Client: The target is a DUF3168 domain-containing protein from Streptomyces, possibly just one domain of it, and the binder is a nanobody.

Target sequence: MPPVFPDVEAMVIDFLRDRLPNGVEFGTFVPHEYDGANPFVVVHRIGGFMNWPALDNATVEIEVWSDSREHGHDVAQLVVSELMGTRLTGQPFARVVVIAGLVYMVEDVTELSQWVSTYQISVRPERG

Starting nanobody: EVQLVESGGGLVQAGGSLRLSCVASGIGANVDFMAWYRQPPGNERDWVATILYSLTMYADSVKGRFTVSRDNAKNTLYLQMNSLEPEDTATYYCWDVQKDIWGQGTLVTVSS

In silico complex, binder last:
């Protein structure tokens, strides 16, 4: 049976949704009418490499959008903490490595705040 | 080991107010990243409010009536509930987001 790798973006979103409290929203892009009132966590796979057939080593960018630098930072710190495994159980990833820590940005058009971080996230293939 | 204990529940008439407390105790206890949930009788647990450091967020059904706050010196999370309605009747739980720990709950009954 050929190996099939999971959708890393979906895995990360599901992982974070299960661990973060309600009020924080998730997706692969912000909605067109997003106003920043509730923090929105965007997960993008931006690259990676495979160790075929054992691992898919995804490069994943995570953006925390909000209307407040401080509120966005609070959520972004929680995202980093959860991905780096401050809780010892329940992590579905083979490996998570921080490539770039939190960087603050302001989106040019909307002027909404963003906290951006980048990870290498390795996953095993799905089998049966 | 961290434990959360809720208190302050009771019977109150519609339009009244209550303040719930959630005390965190044990090594490593803090109330930095916390949430309030409630479970109405015979129903699923519903989100009420979240506090992450300075960020507060509320379910639409409680906005303007409920306020979450904390006292770090006492490791205590609060939920001030004003203008209570019969629909607010539930067992209220606090949740430590980082540690994934829940309190035992405190019952709030709002009579008409």
């Amino acid at each position: 049976m050929p190996p099939v790798f999971p959708d890393v973006e979906a895995m990360v979103i599901d992982f974070l949704r299960d661990r973060l409290p309600n009020g924080v929203e998730f997706g692969t892009f912000v909605p067109h009418e997003y106003d920043g009132a509730n923090p929105f966590v965007v997960v993008h796979r931006i690259g990676g490499f495979m160790n075929w057939p054992a691992l898919d080593n995804a490069t994943v960018e995570i953006e925390v959008w909000s209307d407040s630098r401080e509120h966005g930072h609070d959520v972004a710190q929680l995202v980093v903490s959860e991905l780096m495994g401050t809780r010892l159980t329940g992590q579905p990833f083979a490996r998570v490595v921080v490539i770039a820590g939190l960087v603050y940005m302001v989106e040019d058009v909307t002027e909404l705040s963003q906290w951006v971080s980048t990870y290498q996230i390795s996953v095993r293939p799905e089998r049966g | 080991e961290v434990q959360l204990v809720e208190s302050g529940g009771g019977l109150v008439q519609a339009g009244g107010s209550l303040r719930l407390s959630c005390v965190a105790s044990g090594i490593g206890a803090n109330v930095d990243f916390m949430a309030w949930y409630r479970q109405p009788p015979g129903n699923e647990r519903d989100w009420v409010a979240t506090i992450l450091y300075s960020l507060t967020m509320y379910a639409d059904s409680v906005k303007g009536r409920f306020t979450v706050s904390r006292d770090n010196a006492k490791n205590t999370l609060y939920l001030q509930m004003n203008s209570l309605e019969p629909e607010d009747t539930a067992t209220y739980y606090c949740w430590d987001v980082q540690k994934d720990i829940w309190g035992q709950g405190t019952l709030v009954t709002v009579s008409s």

Where is the site?

Consultant: It spans the target's helical face from E70 to E82, the loop around P21, N22 and G23, and another loop around P39. Numbering is sequential along each chain, not an antibody scheme. All structures and binding effects here are computed from modelled interfaces rather than measured.

Client: In the first round, does binding get worse or better with F33L, in CDR1?

Consultant: Most likely neither. F33 rests against target L78; leucine keeps that contact and also reaches target P21. Nearby contacts are both gained and lost, and either hydrophobic side chain seems adequate here. The starting sequence remains the working design.

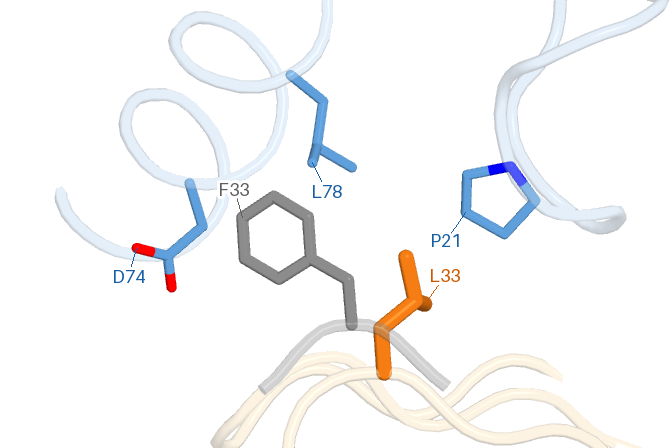
F33L is shown near target P21, D74 and L78, with the old side chain gray, the new one orange and target residues blue. These views use one predicted model apiece and draw its polar contacts as dashes; some don't hold up in repeat predictions, and the text doesn't count them.

Client: Would M57I, in CDR2, make the binder better?

Consultant: Probably, yes. Methionine lies against target G23, while isoleucine touches both G23 and P39. A branched, less flexible side chain may settle more readily against these loops. M57I enters the working design.

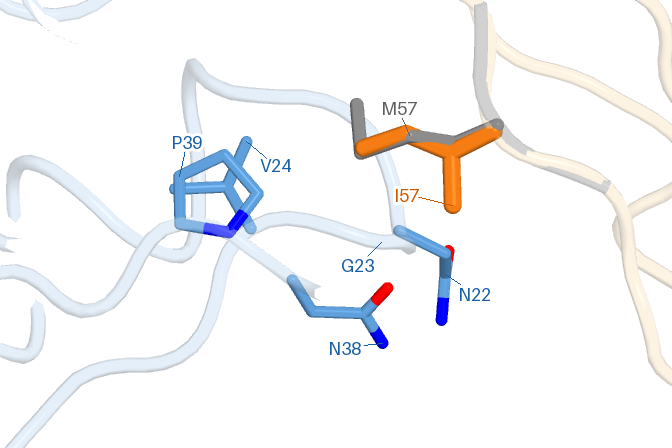
M57I is shown with target N22, G23, N38 and P39.

Client: Where does I57P land relative to the working design?

Consultant: Far below it, by prediction. The isoleucine contacts with target G23 and P39 give way to a complex that cannot be modelled reliably. Proline lacks a backbone NH and restricts the chain, so it may distort this end of CDR2. I57 stays.

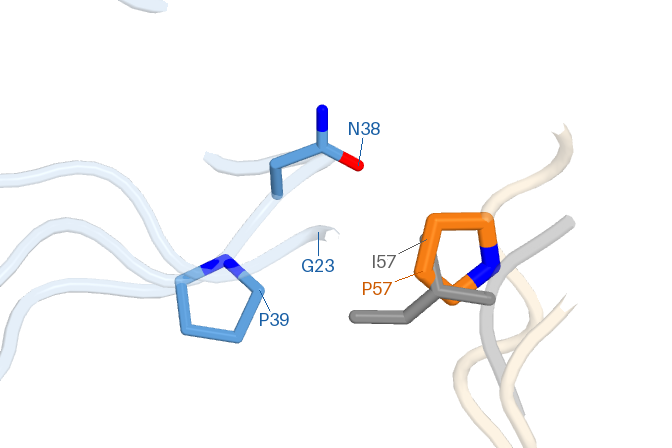
I57P is shown beside target G23, N38 and P39.

Client: In which direction does F33L together with V97D, in CDR3, push binding?

Consultant: Sharply downward, in the model. L33 still meets target L78, but where valine sits against target P21 and L78, aspartate only grazes R19, L20 and P21. Binder S54 also loses its hydrogen bonds to target D74. A charge on this nonpolar patch is the likelier problem, since F33L looks neutral earlier, though V97D is not tested alone. Neither is kept.

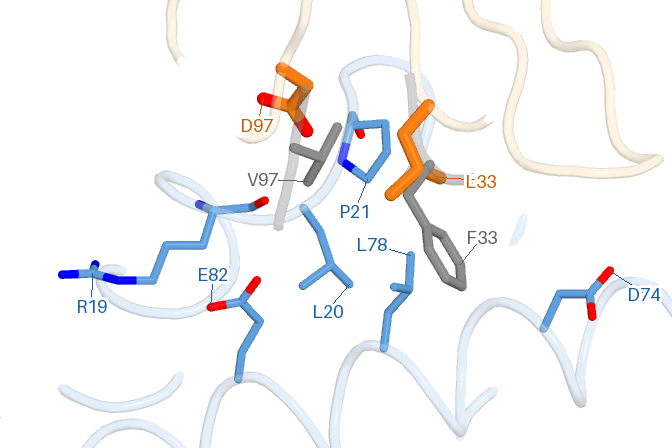
V97D and F33L are shown with target R19, L20, P21, D74 and L78.

Client: Is this binder improved by Y53I, in CDR2?

Consultant: It appears so, and the predicted gain is large. Tyrosine leans on target D74, whereas with isoleucine the backbone hydrogen-bonds to it. Binder F33 and L52 also reach D74, and binder S54 bonds to the backbone of target E70. Removing the ring plausibly lets the loop seat more closely on the helix. The working design now carries M57I and Y53I.

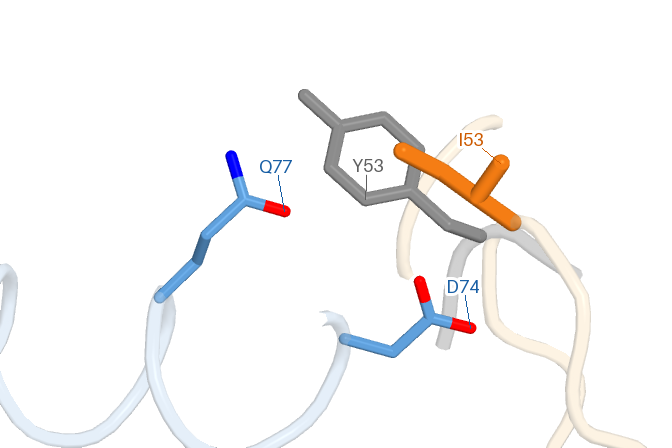
Y53I is shown near target D74 and Q77.

Client: Does binding get worse or better with V97Y?

Consultant: Much worse, most likely. Tyrosine keeps valine's contacts with target P21 and L78 and adds L20, but the backbone hydrogen bond to target R87 disappears. Binder F33 and L55 lose contacts with target D74, and binder L52 with L78. Despite some gains elsewhere, the ring seems too bulky for its neighbors to stay seated. V97 stays.

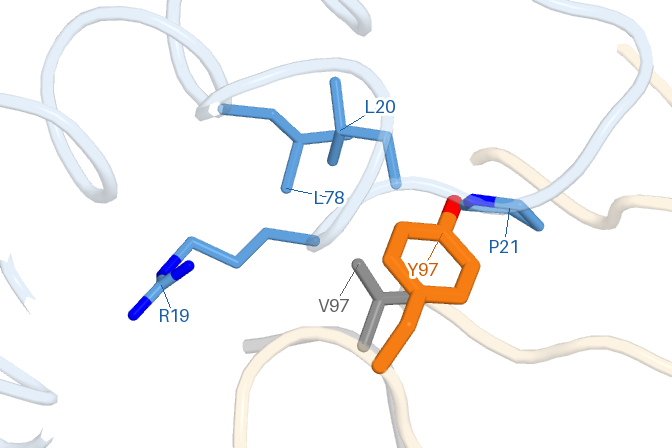
V97Y is shown with target R19, L20, P21 and L78.

Client: Would going back with I57M make the binder better?

Consultant: Probably not; it looks worse. This time isoleucine touches only target G23 and methionine touches both G23 and P39, while binder S54 loses a backbone hydrogen bond to target H71. Reaching P39 therefore does not explain the preference for isoleucine; its shape may matter more. I57 is retained.

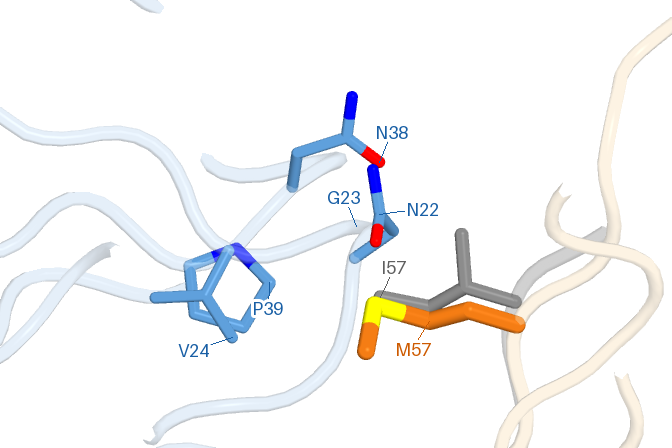
I57M is shown with target N22, G23, N38 and P39.

Client: Where does S54G in CDR2, combined with D100N in CDR3, land?

Consultant: Far below the working design, as computed. S54 hydrogen-bonds to target E70, H71 and D74, and D100 forms a salt bridge with target R87. The variant has no dependable binding pose. Glycine removes a hydroxyl and loosens the loop, and asparagine removes a charge; either could be responsible. Both are discarded.

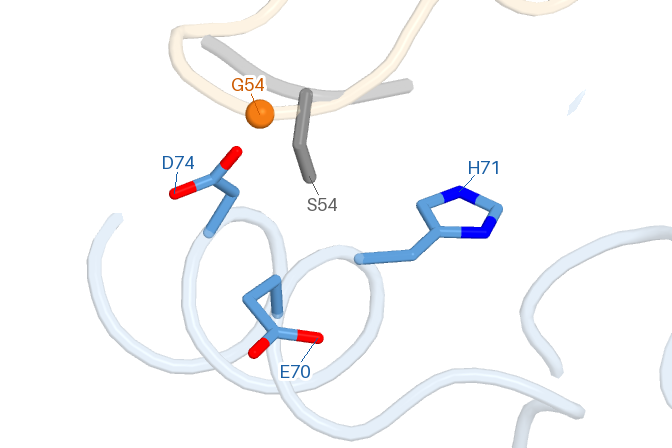
S54G is shown beside target E70, H71 and D74.

Client: In which direction does T50Y, in CDR2, push binding?

Consultant: Steeply downward, the prediction says. Threonine fits against target P21 and hydrogen-bonds to the backbone of N22. With tyrosine, the model finds no convincing placement, perhaps because the ring crowds a loop that needs to come close. T50 stays.

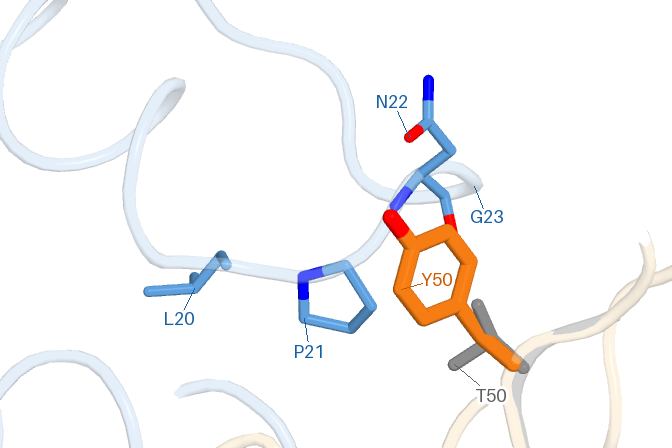
T50Y is laid onto the earlier design's pose, near target L20, P21, N22 and G23.

Client: Is the binder improved by I57M with Q98D, in CDR3?

Consultant: It appears not; predicted binding worsens greatly. Methionine again adds target P39 to G23, but aspartate hardly reaches target L78, which glutamine lies against. Hydrogen bonds from binder T50 to target N22 and from binder S54 to target H71 vanish. The drop exceeds that of I57M alone, suggesting that a short, acidic side chain at 98 adds to the cost. Neither carries forward.

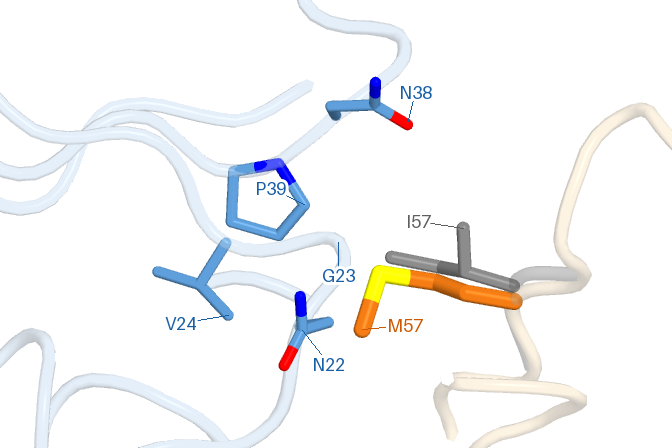
I57M is shown near target G23, V24, N38 and P39.

Client: Does binding get worse or better with A35L in CDR1 plus L52T in CDR2?

Consultant: Far worse, most likely. A35 just brushes target P21, and L52 covers target D74 and L78; with both replaced, the binder's position becomes uncertain. Leucine may overfill the space at 35, or threonine may offer too little nonpolar surface at 52. The two effects cannot be separated, and the working design is unchanged.

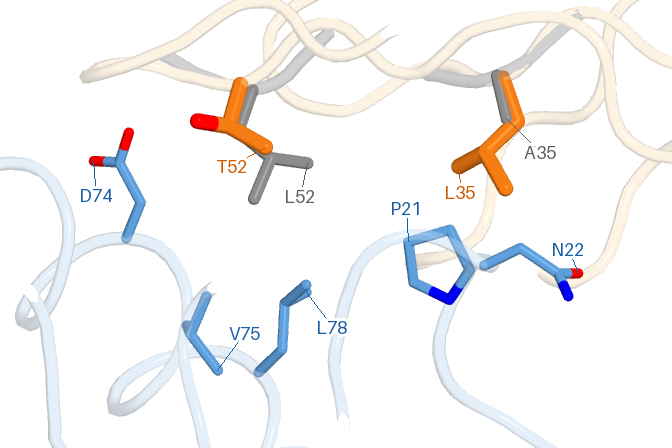
L52T and A35L are laid onto the earlier design's pose, with target P21, N22, D74, V75 and L78.

Client: Would L55N, in CDR2, make the binder better?

Consultant: Probably not; it looks much worse. Leucine nestles against target P39 and H71, and its backbone hydrogen-bonds to D74. Asparagine holds no consistent contact, and binder Y37, L52 and I53 lose interactions too. A polar amide seems a poor substitute for a hydrophobic anchor. L55N is dropped.

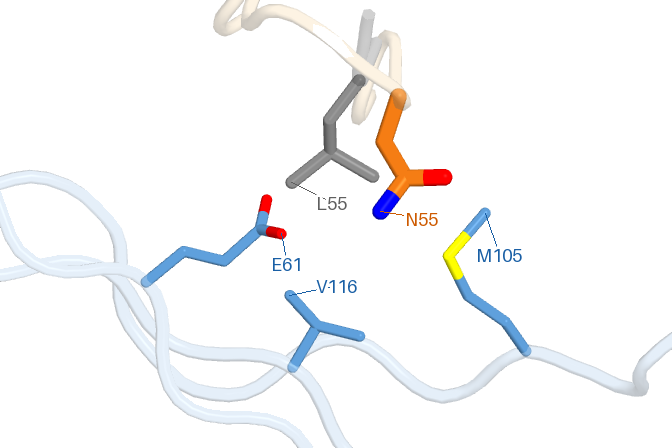
L55N is shown with the old binder laid onto the new pose, near target E61, M105 and V116.

Client: Where does L55F with D100T land?

Consultant: Far below the working design, by prediction. Phenylalanine keeps target P39 and H71 and touches D74, but the backbone hydrogen bond to D74 is gone. Threonine gives up the salt bridge to target R87 and finds no lasting partner. Binder Q98 gains a bond to target S81, while binder F33, L52 and S54 lose helix contacts. Either replacement could be at fault, so this does not rule out a ring at 55. Neither is kept.

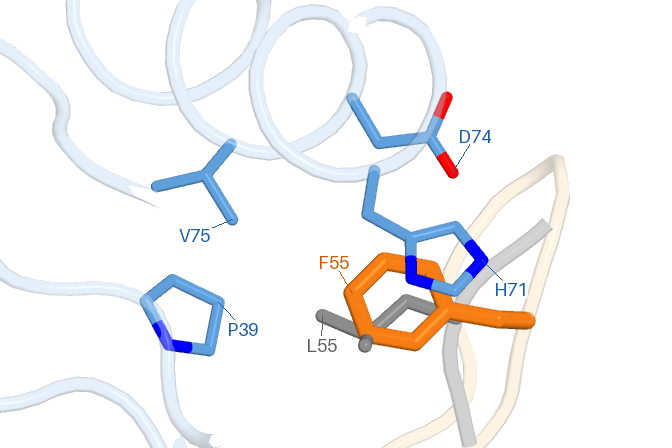
L55F is shown with target P39, H71, D74 and V75.

Client: In which direction does L55W with Q98R push binding?

Consultant: Upward, in the model. Tryptophan keeps leucine's contacts with target P39, H71 and D74 and extends to A37, N38, S66 and V75. Arginine lies against target L78, as glutamine does. Binder W47 gains a hydrogen bond to target N22, while binder L52 loses target L78 and I57 loses target G23. The broad indole ring plausibly fills the space between loop and helix, but neither replacement is isolated, so the gain belongs to the pair. Both join the working design.

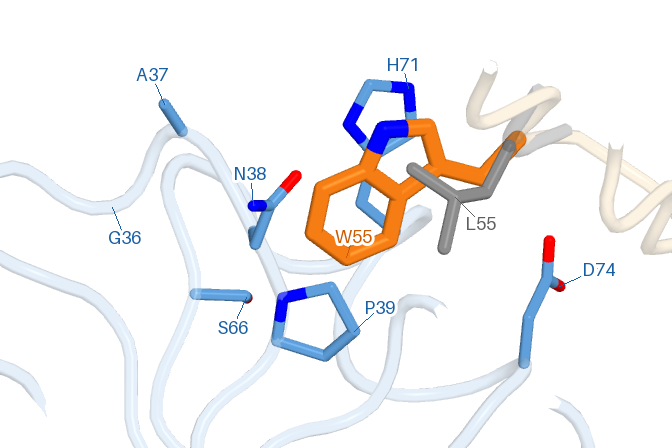
L55W is shown among target A37, N38, P39, S66, H71 and D74.

Client: Is the binder improved by W55S with R98E?

Consultant: It appears not; computed binding falls steeply. W55 spans the target's P39 loop and helix, and R98 rests on target L78, but the variant yields no trustworthy complex. It loses a large ring and reverses a charge at once, so the cause is ambiguous. Both are rejected.

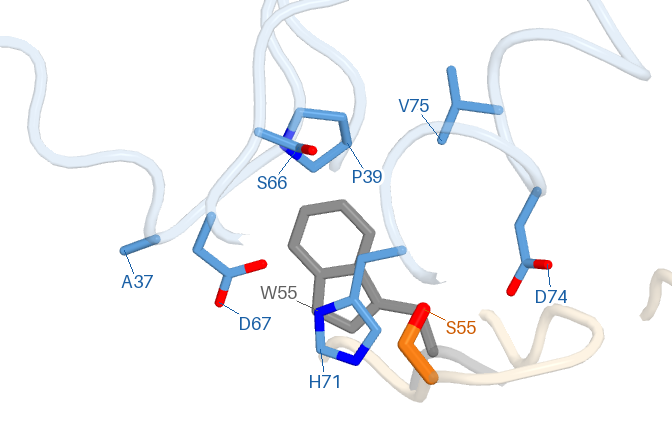
W55S is laid onto the earlier design's pose, near target A37, P39, S66, H71 and D74.

Client: Does binding get worse or better with W55S alone?

Consultant: Much worse, most likely. Again the tryptophan's broad contact around target P39 and H71 gives way to an unresolved pose. Serine is presumably too small and polar to fill that space. This replacement suffices for a large predicted loss, which leaves the effect of R98E unknown. W55 stays.

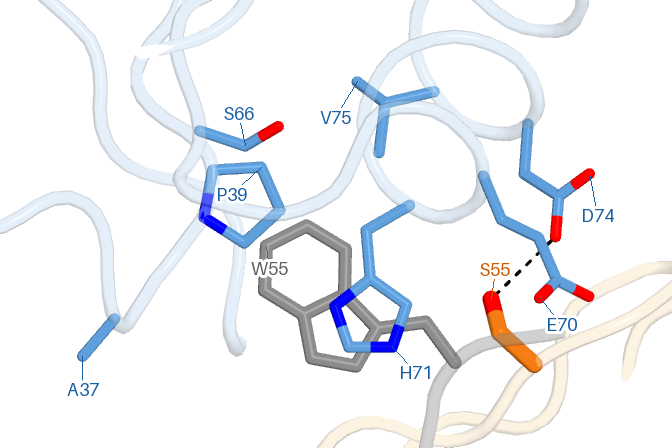
W55S is shown with target A37, P39, S66, H71, D74 and V75.

Client: Would F33L with T50L make the binder better?

Consultant: Probably not; it looks far worse. L33 keeps target L78 but loses D74. L50 still touches target P21 but has no hydroxyl, and the hydrogen bond to the N22 backbone is lost. Binder Y37 and W47 also lose contacts with target N22, and binder V97 trades target L78 for a bond to R87. A weakened hold on the N22 loop is a plausible cause, though F33L may cost more in this design than earlier. Neither is kept.

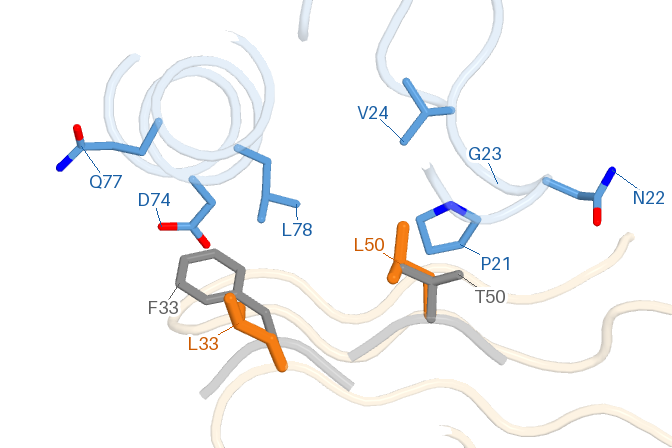
T50L and F33L are shown with target P21, N22, G23, D74 and L78.

Client: Where does W55N land relative to the working design?

Consultant: Far below it, as predicted. Of tryptophan's target partners, asparagine retains only H71. Binder S54 loses hydrogen bonds to target E70 and H71, and binder Y37 no longer lies against target N22. This suggests that a hydrophobic residue at 55 also steadies its neighbors. W55 remains.

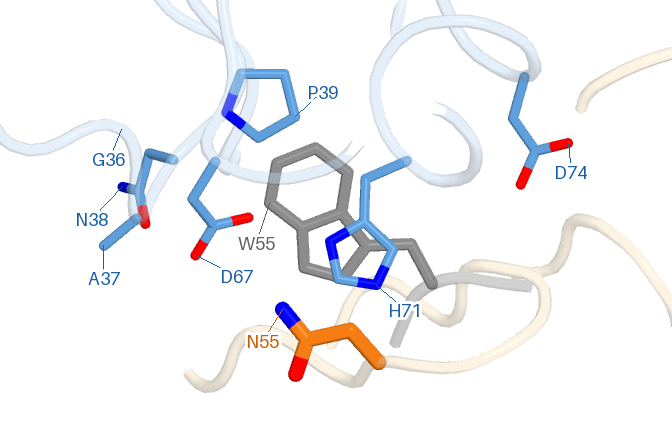
W55N is shown with target A37, N38, P39, H71 and D74.

Client: Which design is best overall?

Consultant: The one carrying Y53I, L55W, M57I and Q98R. It is predicted to bind far better than the start, and its interface is modelled with confidence.

Final sequence: EVQLVESGGGLVQAGGSLRLSCVASGIGANVDFMAWYRQPPGNERDWVATILISWTIYADSVKGRFTVSRDNAKNTLYLQMNSLEPEDTATYYCWDVRKDIWGQGTLVTVSS

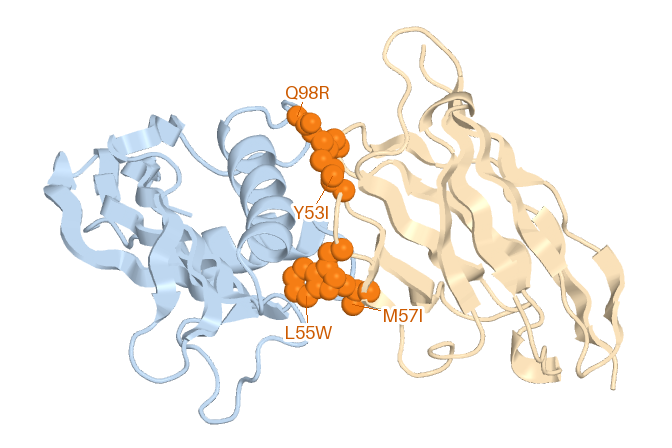
The whole final complex is shown with the target pale blue, the binder pale orange and side chains that differ from the start as orange spheres.

Client: What does this target want from a binder?

Consultant: The predictions favor an interface led by CDR2. A large hydrophobic side chain at binder 55, tryptophan in the best design, bridges the target's P39 loop and H71. Beside it, isoleucine is preferred over tyrosine at 53, and S54 hydrogen-bonds to target E70, H71 and D74. Isoleucine is also preferred over methionine at 57.

At the target's P21 and N22 loop, they favor a small hydrogen-bonding threonine at binder 50, supported by framework Y37 and W47, with W95 against target L20 and P21. Target L78 suits nonpolar surface: binder F33, a compact V97, and the long side chain of R98, whose own contribution is uncertain.

They argue against small polar residues at 55, proline at 57, and tyrosine at 50 or 97. More tentatively, because these come only in pairs, avoid acidic residues at 97 and 98, and be wary of replacing binder A35, L52, S54 or D100.